# Reading a minibinder's interface with hydrogenase subunit delta

How does a small helical protein grip a surface where acidic groups, greasy side chains and loops lie side by side? Covering hydrocarbon is generally favorable, but stripping water from a charge is costly unless a partner replaces it. Here that surface belongs to coenzyme F420 hydrogenase subunit delta from Syntrophobacteraceae, possibly just one domain of the protein.

Target sequence: MNERSRLFSAAAVVLGCGNTLFGDDGFGPTVAEALATHALCPAHACVVDAGTAAADLLFDLVLSPQKPKALFIVDAVQMSGRNPGELFWLALEDIPAAKRADFLMHQFPSADLLRELAQEGGVKVAVLAVQAGWIPNHVAPGLSESVARAVPHAVEILLKALASERPAVA

Starting binder, 77 residues: PTPEESAAILAEGRRAIDETQAKIERKARENPGDYTREIYLEDQQEVLDLREKYLGKAYPDKWPKILSMIRRNREEI

The two are predicted to dock like this:
Amino acid sequence: MNERSRLFSAAAVVLGCGNTLFGDDGFGPTVAEALATHALCPAHACVVDAGTAAADLLFDLVLSPQKPKALFIVDAVQMSGRNPGELFWLALEDIPAAKRADFLMHQFPSADLLRELAQEGGVKVAVLAVQAGWIPNHVAPGLSESVARAVPHAVEILLKALASERPAVA
Amino acid sequence: PTPEESAAILAEGRRAIDETQAKIERKARENPGDYTREIYLEDQQEVLDLREKYLGKAYPDKWPKILSMIRRNREEI
């Protein structure tokens, strides 16, 4: 059984993106794990620790004839004017500016792929971003204090968002 | 290619990419203080090349659009 087939059939998909080896870049996978084990996580949600495989999963979604109704990306970014640990919904057009050259842009989902899903796939695409406080230039796992404190808040935001994507089945 | 042939090509590509990523992760864990983002980006070029290869084989009719998205993303790096 192809484990990726659940991505195509779920009402909502949550992808925790990033690399836990590099400080705050581990935010997405950490949120995904916390959400997946949360008592209120709805059955209609497919929550995935995408880690470094996010790009592969996105190409699968773009190319699949069957797609989920909603896709939530969870990742760390660096944007001017935001404080470390701040959570916000990131507009797709702001994705290139949110990823500096030294922030391993390979890990963040391509704006073109996400736009393709939204425009041609009919998928509601939303990116929940945290402002990173620390992303080391070498392997150093662990979230900064401000980003770690954001994890439970991100879970609550996602639980609320997932409730609004509930399928119309009793 | 048929949908079944495309799926087989993508499965082969995923296996190759997973093996490459496992080697990269092992390299990173063996020398964590010396494994930089610059080295990580260099190591990830092999993954990007593999993805390009297998997507091109699996979806030749859609390849120009997919390729433009892949190359634009690489330029942002």
């Amino acid at each position: 059984m192809n484990e990726r087939s659940r991505l195509f059939s779920a009402a909502a998909v949550v992808l925790g993106c990033g690399n836990t080896l590099f400080g705050d870049d581990g935010f997405g996978p950490t949120v995904a794990e916390a959400l997946a084990t949360h008592a209120l996580c709805p059955a209609h949600a497919c929550v995935v620790d995408a880690g470094t495989a996010a790009a592969d999963l996105l190409f699968d979604l773009v190319l699949s004839p069957q797609k989920p109704k909603a896709l939530f990306i969870v990742d760390a970014v660096q944007m001017s004017g935001r404080n470390p640990g701040e959570l916000f919904w990131l507009a797709l057009e702001d994705i290139p500016a949110a990823k500096r050259a030294d922030f391993l842009m390979h890990q963040f989902p391509s704006a073109d792929l996400l736009r393709e899903l939204a425009q041609e796939g009919g998928v509601k695409v939303a990116v929940l971003a945290v402002q990173a406080g620390w992303i080391p230039n070498h392997v150093a796992p662990g979230l900064s204090e401000s980003v770690a404190r954001a994890v439970p808040h991100a879970v609550e935001i996602l639980l609320k968002a997932l409730a609004s994507e509930r399928p119309a089945v009793a | 290619p048929t949908p079944e042939e495309s799926a087989a090509i993508l499965a082969e590509g995923r296996r190759a990419i997973d093996e490459t990523q496992a080697k990269i992760e092992r390299k990173a864990r063996e020398n964590p203080g010396d494994y930089t983002r610059e080295i990580y980006l260099e190591d990830q070029q092999e993954v990007l090349d593999l993805r390009e290869k297998y997507l091109g084989k699996a979806y030749p009719d859609k390849w120009p659009k997919i390729l433009s998205m892949i190359r634009r993303n690489r330029e942002e790096i």

Nothing here is measured; all structures and binding effects are computational predictions. Every edit is made in the binder, and each mutant is compared with the parent sequence, the best design so far.

## Helix 1 and the target's Val139 loop

Problem: Explain whether the R14E, G33Q, Y35Q, L48K mutant gains or loses affinity compared with the parent sequence.

Solution: It is predicted to lose affinity. In the parent, Arg14 on helix 1 forms a salt bridge with target Asp60, while loop residue Tyr35 packs against target Val139 and hydrogen-bonds to it through the backbone. Gly33 and Leu48 make no lasting contact. The mutant cannot be placed reliably, so charge repulsion at 14 and the missing ring at 35 are only suspects.

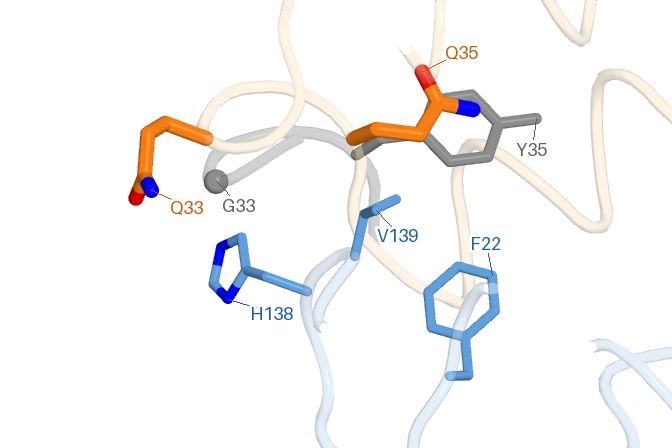
Y35Q and G33Q with target Phe22, His138 and Val139; in close-ups, old side chains are gray, new ones orange and target residues blue. In every panel, a dashed line is a polar contact in that particular model; the text follows the consensus of the predictions, so the two can differ.

Problem: Is there any binding benefit from L10K, P32A, Y40F and L48H?

Solution: Yes, a predicted benefit, and this mutant becomes the parent sequence. The binder shifts, and position 40 on helix 2, now lacking its hydroxyl, moves from target Leu104 to Thr52 and Met105. Ala32 keeps proline's contact with target Val139, while Lys10 and His48 newly graze target Asp60 and Gln107, respectively. Binder Trp63 also reaches target Phe59. No single edit can claim the gain.

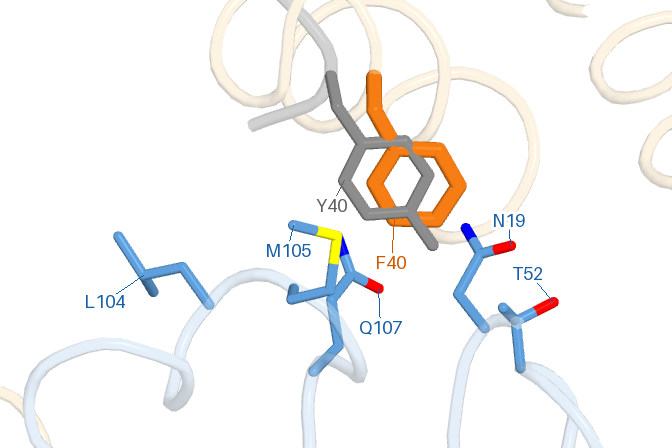
Y40F with target Asn19, Thr52, Leu104, Met105 and Gln107.

Problem: Relative to the parent sequence, is the I17F mutant a tighter or a looser binder?

Solution: Looser, by prediction. Both side chains lie against target Asp56 from helix 1, but the binder shifts, separating its Arg37 from target Met105 and its Asn73 from target Asp112. A bulky, rigid ring may fit poorly beside this carboxylate.

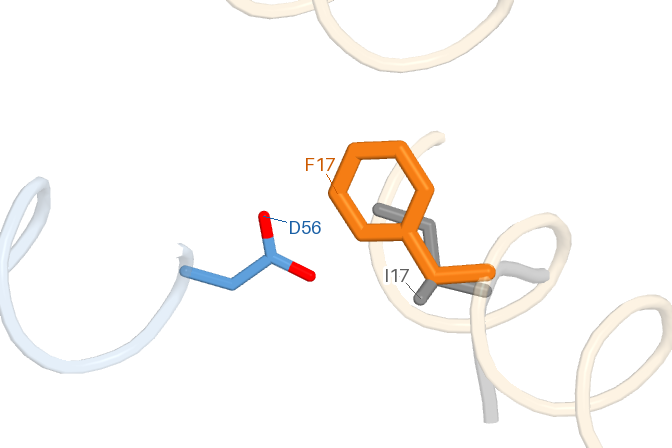
I17F with target Asp56.

Problem: Would the Q21N, A28W, Y35S, Q44S mutant be a stronger or a weaker candidate for binding?

Solution: Much weaker, the prediction suggests. The parent's Gln21, Ala28 and Gln44 only brush the target, whereas Tyr35 rests on target Phe22 and Val139. No dependable binding position emerges for the mutant. Serine probably cannot replace that ring, and tryptophan may crowd position 28.

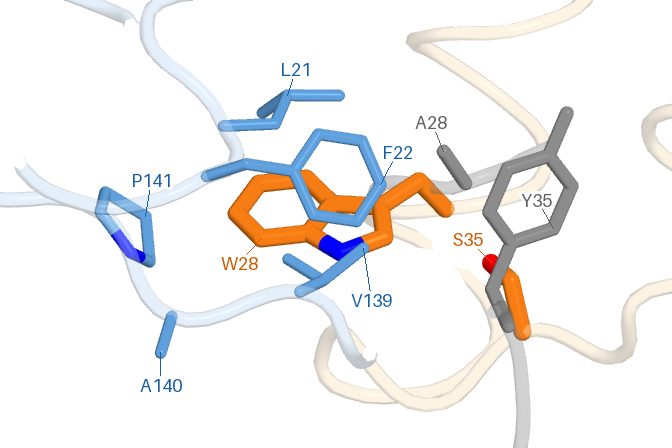
A28W and Y35S, overlaid on the parent's pose, with target Leu21, Phe22, Val139, Ala140 and Pro141.

## Around the target's Asp56 and Phe59

Problem: Briefly, what do R15E, Q44R and I70L do to binding?

Solution: They are predicted to impair it. Position 15 stays out of contact, and Arg44 on helix 2 adds hydrogen bonds to target Thr52. On helix 3, Leu70 meets target Phe59 as isoleucine does, but binder Lys62 and Trp63 lose target Leu63 and Phe59, respectively. The new polar bonds may not repay that lost packing.

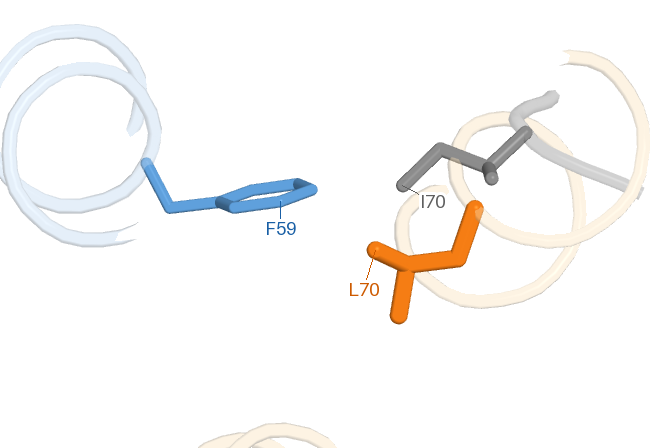
I70L with target Phe59.

Problem: Explain whether the K10L, F40Y, I70L, N73Q mutant gains or loses affinity.

Solution: It loses predicted affinity. Leu10 leaves target Asp60 for Arg4, Tyr40 hydrogen-bonds to the backbone of target Met105, and Leu70 stays on target Phe59. On helix 3, Gln73 trades asparagine's bond to target Asp112 for contacts along target Gln107 to Ser110. The binder shifts and its Arg14 loses target Asp60, so the new contacts may come at the expense of older ones.

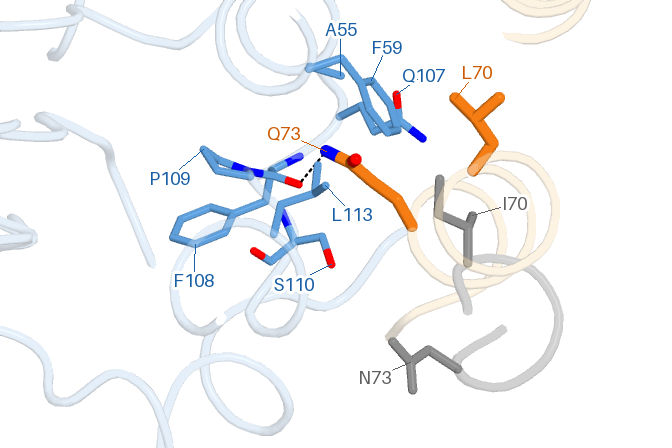
N73Q and I70L, with the old binder overlaid on the new pose, beside target Ala55, Phe59, Gln107, Phe108, Pro109, Ser110 and Leu113.

Problem: Is there any binding benefit from R51K?

Solution: None; it is a large predicted liability. Arg51 on helix 2 both pairs with target Asp56 and packs against target Phe59. Lysine keeps the salt bridge but loses the ring contact, and binder Arg37 and Phe40 lose packing farther away. Charge alone seems insufficient: arginine's broad, flat guanidinium group probably suits an acid beside an aromatic ring.

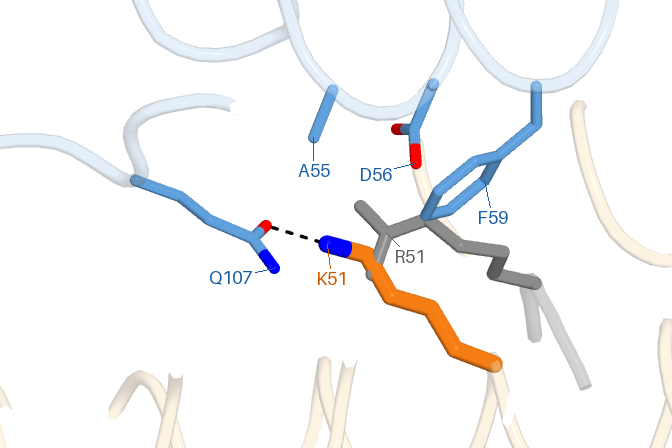
R51K with target Ala55, Asp56, Phe59 and Gln107.

Problem: Relative to the parent sequence, is the Q21R mutant a tighter or a looser binder?

Solution: Tighter, as modelled, so Q21R is carried forward. Glutamine on helix 1 only grazes target Thr52. Arginine hydrogen-bonds to that residue's backbone, packs against target Ala53 and forms a salt bridge with target Asp56. Its length and charge likely let it use partners that glutamine cannot.

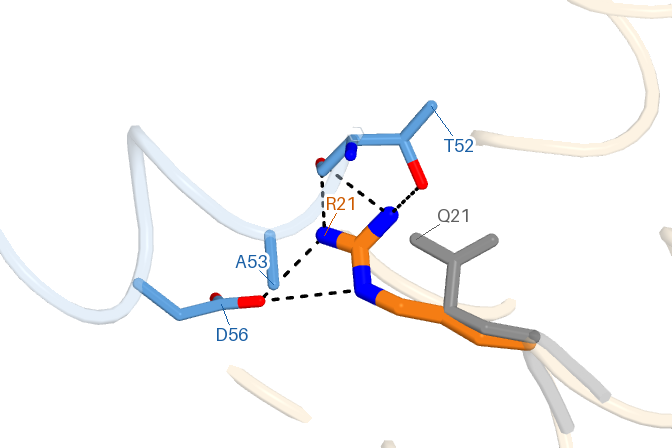
Q21R with target Thr52, Ala53 and Asp56.

Problem: Would the Y35H, L55I, I70V, N73L mutant be a stronger or a weaker candidate?

Solution: Weaker, it seems from the prediction. His35 gives up tyrosine's hold on target Phe22 and Val139, and the shorter Val70 leaves target Phe59 and Pro109 for Phe108. Leu73 packs against target Phe108 and Pro109 but cannot hydrogen-bond to Asp112. Ile55 preserves leucine's contacts, so the other edits are likelier causes.

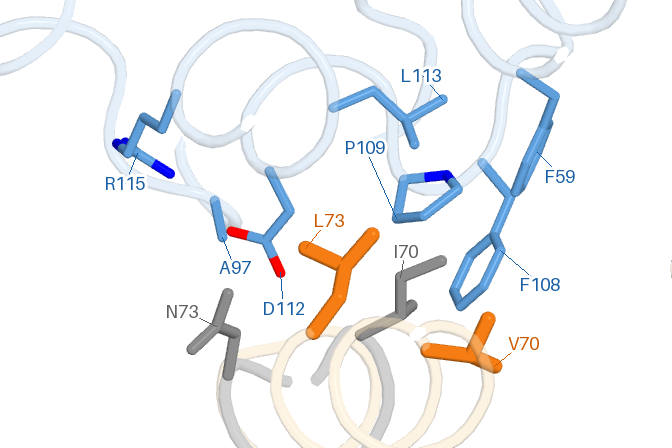
N73L and I70V with target Phe59, Ala97, Phe108, Pro109, Asp112, Leu113 and Arg115.

## Helix 2 and its neighbors

Problem: Briefly, what do R37E, F40Y and R74F do to binding?

Solution: They severely impair predicted binding. Arg37, at the start of helix 2, lies against target Phe22, Met105, Ile135 and Asn137; glutamate retains only the backbone bond to Asn137. Tyr40 loosens phenylalanine's contact with target Thr52, and Phe74 loses arginine's contact with target Phe108. Arginine's long chain supplies packing as well as charge, and losing it may matter here.

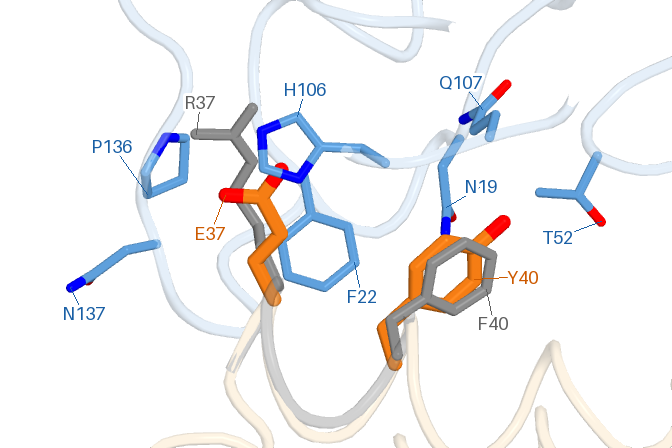
R37E and F40Y with target Asn19, Phe22, Thr52, His106, Gln107, Pro136 and Asn137.

Problem: Explain whether the R14L, R21N, A32L, R51K mutant gains or loses affinity.

Solution: It is predicted to lose a great deal. Leu14 removes a like charge near target Arg4 but forfeits the salt bridge to target Asp60. Asn21 no longer reaches target Asp56, Leu32 only skims target Val139, and Lys51 again misses target Phe59. The binder shifts. R51K is costly alone, so the other edits' shares are unclear.

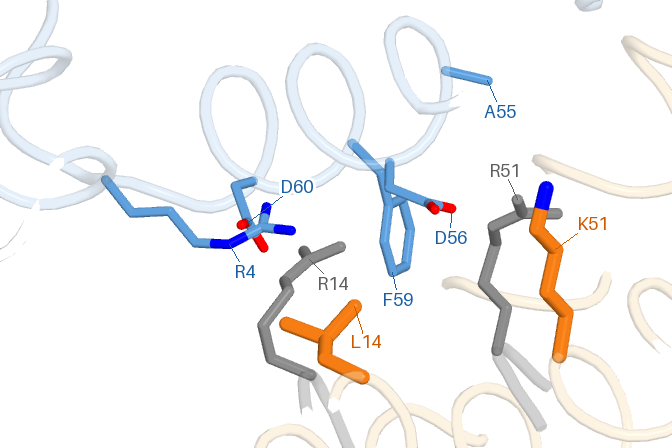
R51K and R14L with target Arg4, Ala55, Asp56, Phe59 and Asp60.

Problem: Is there any binding benefit from L55F?

Solution: No, it is a predicted liability. Both side chains pack from helix 2 against target Phe59 and Leu63. However, binder Lys62 and Asn73 lose hydrogen bonds to target Leu63 and Asp112, respectively, and Ile70 leaves target Pro109. In this parent, the larger ring may nudge helix 3.

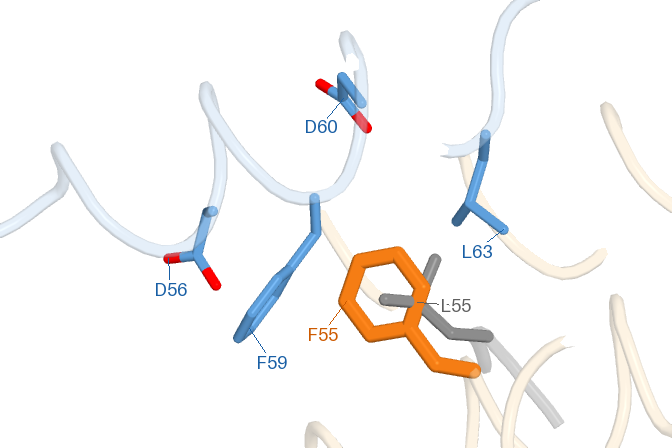
L55F with target Asp56, Phe59, Asp60 and Leu63.

Problem: Relative to the parent sequence, is the A32P, H48L, I70L, R74H mutant a tighter or a looser binder?

Solution: Looser, according to the prediction. Pro32 still touches target Val139, and Leu48 merely brushes target Gln107. Leu70 keeps target Phe59 but loses Pro109, and His74 loses arginine's contact with target Phe108. Binder Leu55 and Lys62 also leave target Leu63. New salt bridges to target Asp112 and Glu116 apparently fail to offset the thinner packing.

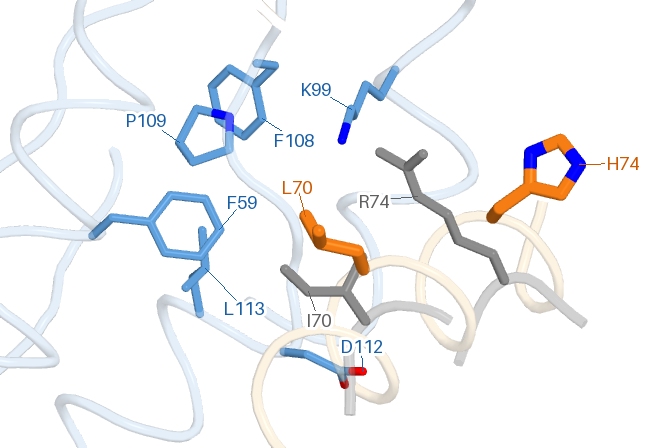
I70L and R74H with target Phe59, Lys99, Phe108, Pro109, Asp112 and Leu113.

Problem: Would the R14H, I17M, L55F mutant be a stronger or a weaker candidate?

Solution: Stronger, by prediction, and it becomes the parent sequence. His14 hydrogen-bonds to target Asp60 and packs against Asp56, without arginine's repulsion from target Arg4. Binder Lys10 now supplies the salt bridge to Asp60. Flexible Met17 settles against target Asp56, which isoleucine only grazes in the parent, and Phe55 keeps target Phe59 and Leu63. Since L55F alone is unfavorable, the gain presumably comes from the helix 1 edits or from the combination.

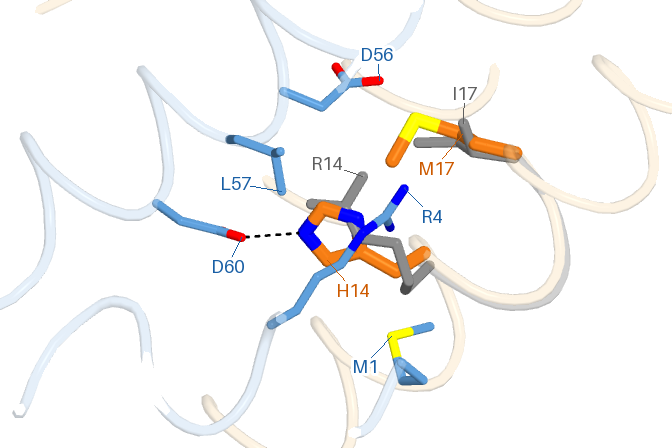
R14H and I17M with target Met1, Arg4, Asp56, Leu57 and Asp60.

Problem: Briefly, what do K10L, R37K, K53E and F55L do to binding?

Solution: They impair it, as computed. Leu10 cannot form lysine's salt bridge with target Asp60, and Lys37 keeps target Phe22 and Asn137 but loses Ile135. Position 53 remains out of contact, and Leu55 touches the same residues as phenylalanine. The lost charge pair and reduced packing at 37 are plausible causes.

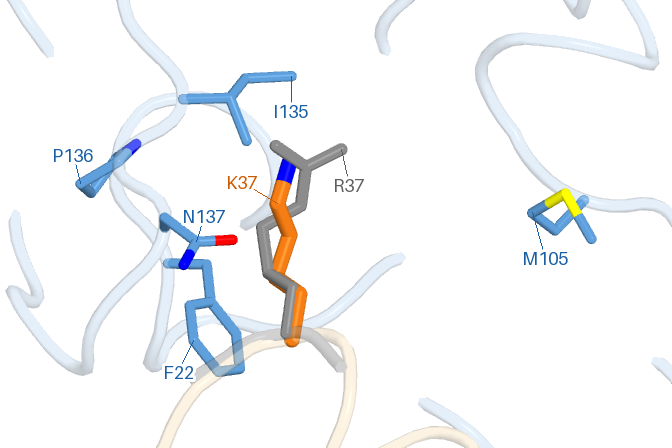
R37K with target Phe22, Met105, Ile135, Pro136 and Asn137.

Problem: Explain whether the R21Q, Y35W, R37M, I77M mutant gains or loses affinity.

Solution: It suffers a large predicted loss. Gln21 hydrogen-bonds to target Thr52 but gives up the Asp56 salt bridge, reversing an earlier gain. Trp35 holds target Val139 but not Phe22. Met37 exchanges target Ile135 for Phe103 and Met105, and terminal Met77 slips off target Ala97. Reverting position 21 probably contributes, though the other edits may too.

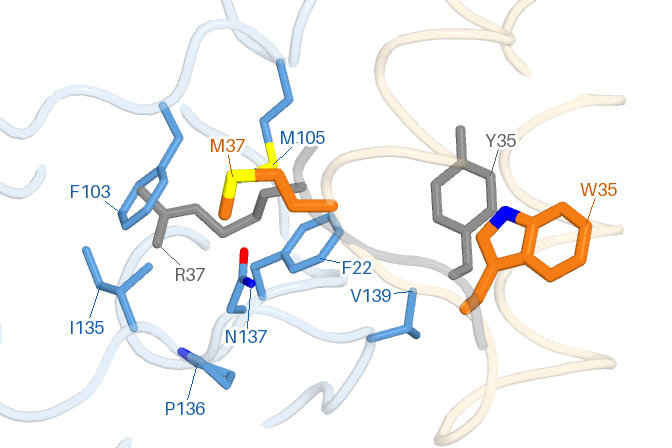
R37M and Y35W with target Phe22, Phe103, Met105, Ile135, Pro136, Asn137 and Val139.

## The whole interface

The best design carries L10K, R14H, I17M, Q21R, P32A, Y40F, L48H and L55F. It is predicted to bind far better than the starting design, with a confidently modelled interface.

Final sequence: PTPEESAAIKAEGHRAMDETRAKIERKARENAGDYTREIFLEDQQEVHDLREKYFGKAYPDKWPKILSMIRRNREEI

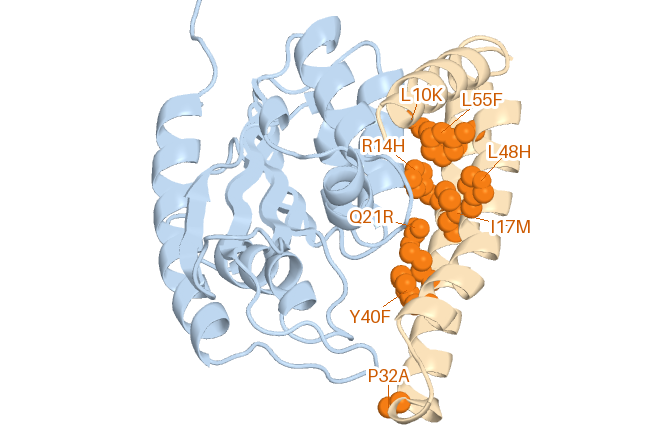
The final complex, with the target pale blue, the binder pale orange and side chains that differ from the start as orange spheres.

The predictions most clearly favor arginine at binder positions 21 and 51, each tested alone. Both pair with target Asp56 while packing on nearby residues. With less certainty, they favor Lys10 and His14 facing target Asp60, and flexible methionine at 17.

Around target Phe59 and Leu63, the favored binder offers a hydrophobic surface including Phe55, Trp63, Ile66 and Ile70, with Asn73 hydrogen-bonding to target Asp112 nearby. Against the target loops bearing Phe22, Asn137 and Val139, it offers small Ala32, aromatic Tyr35 and Phe40, and long Arg37. Every mutant that replaces Tyr35, Arg37 or Ile70 is predicted to be worse, although always alongside other edits.

The predictions argue against lysine at 51, shorter neutral side chains at 21, and phenylalanine at 17 or 55 as a lone edit. They also discourage trading established packing for salt bridges to target Asp112 and Glu116, which appear repeatedly in mutants expected to bind less well.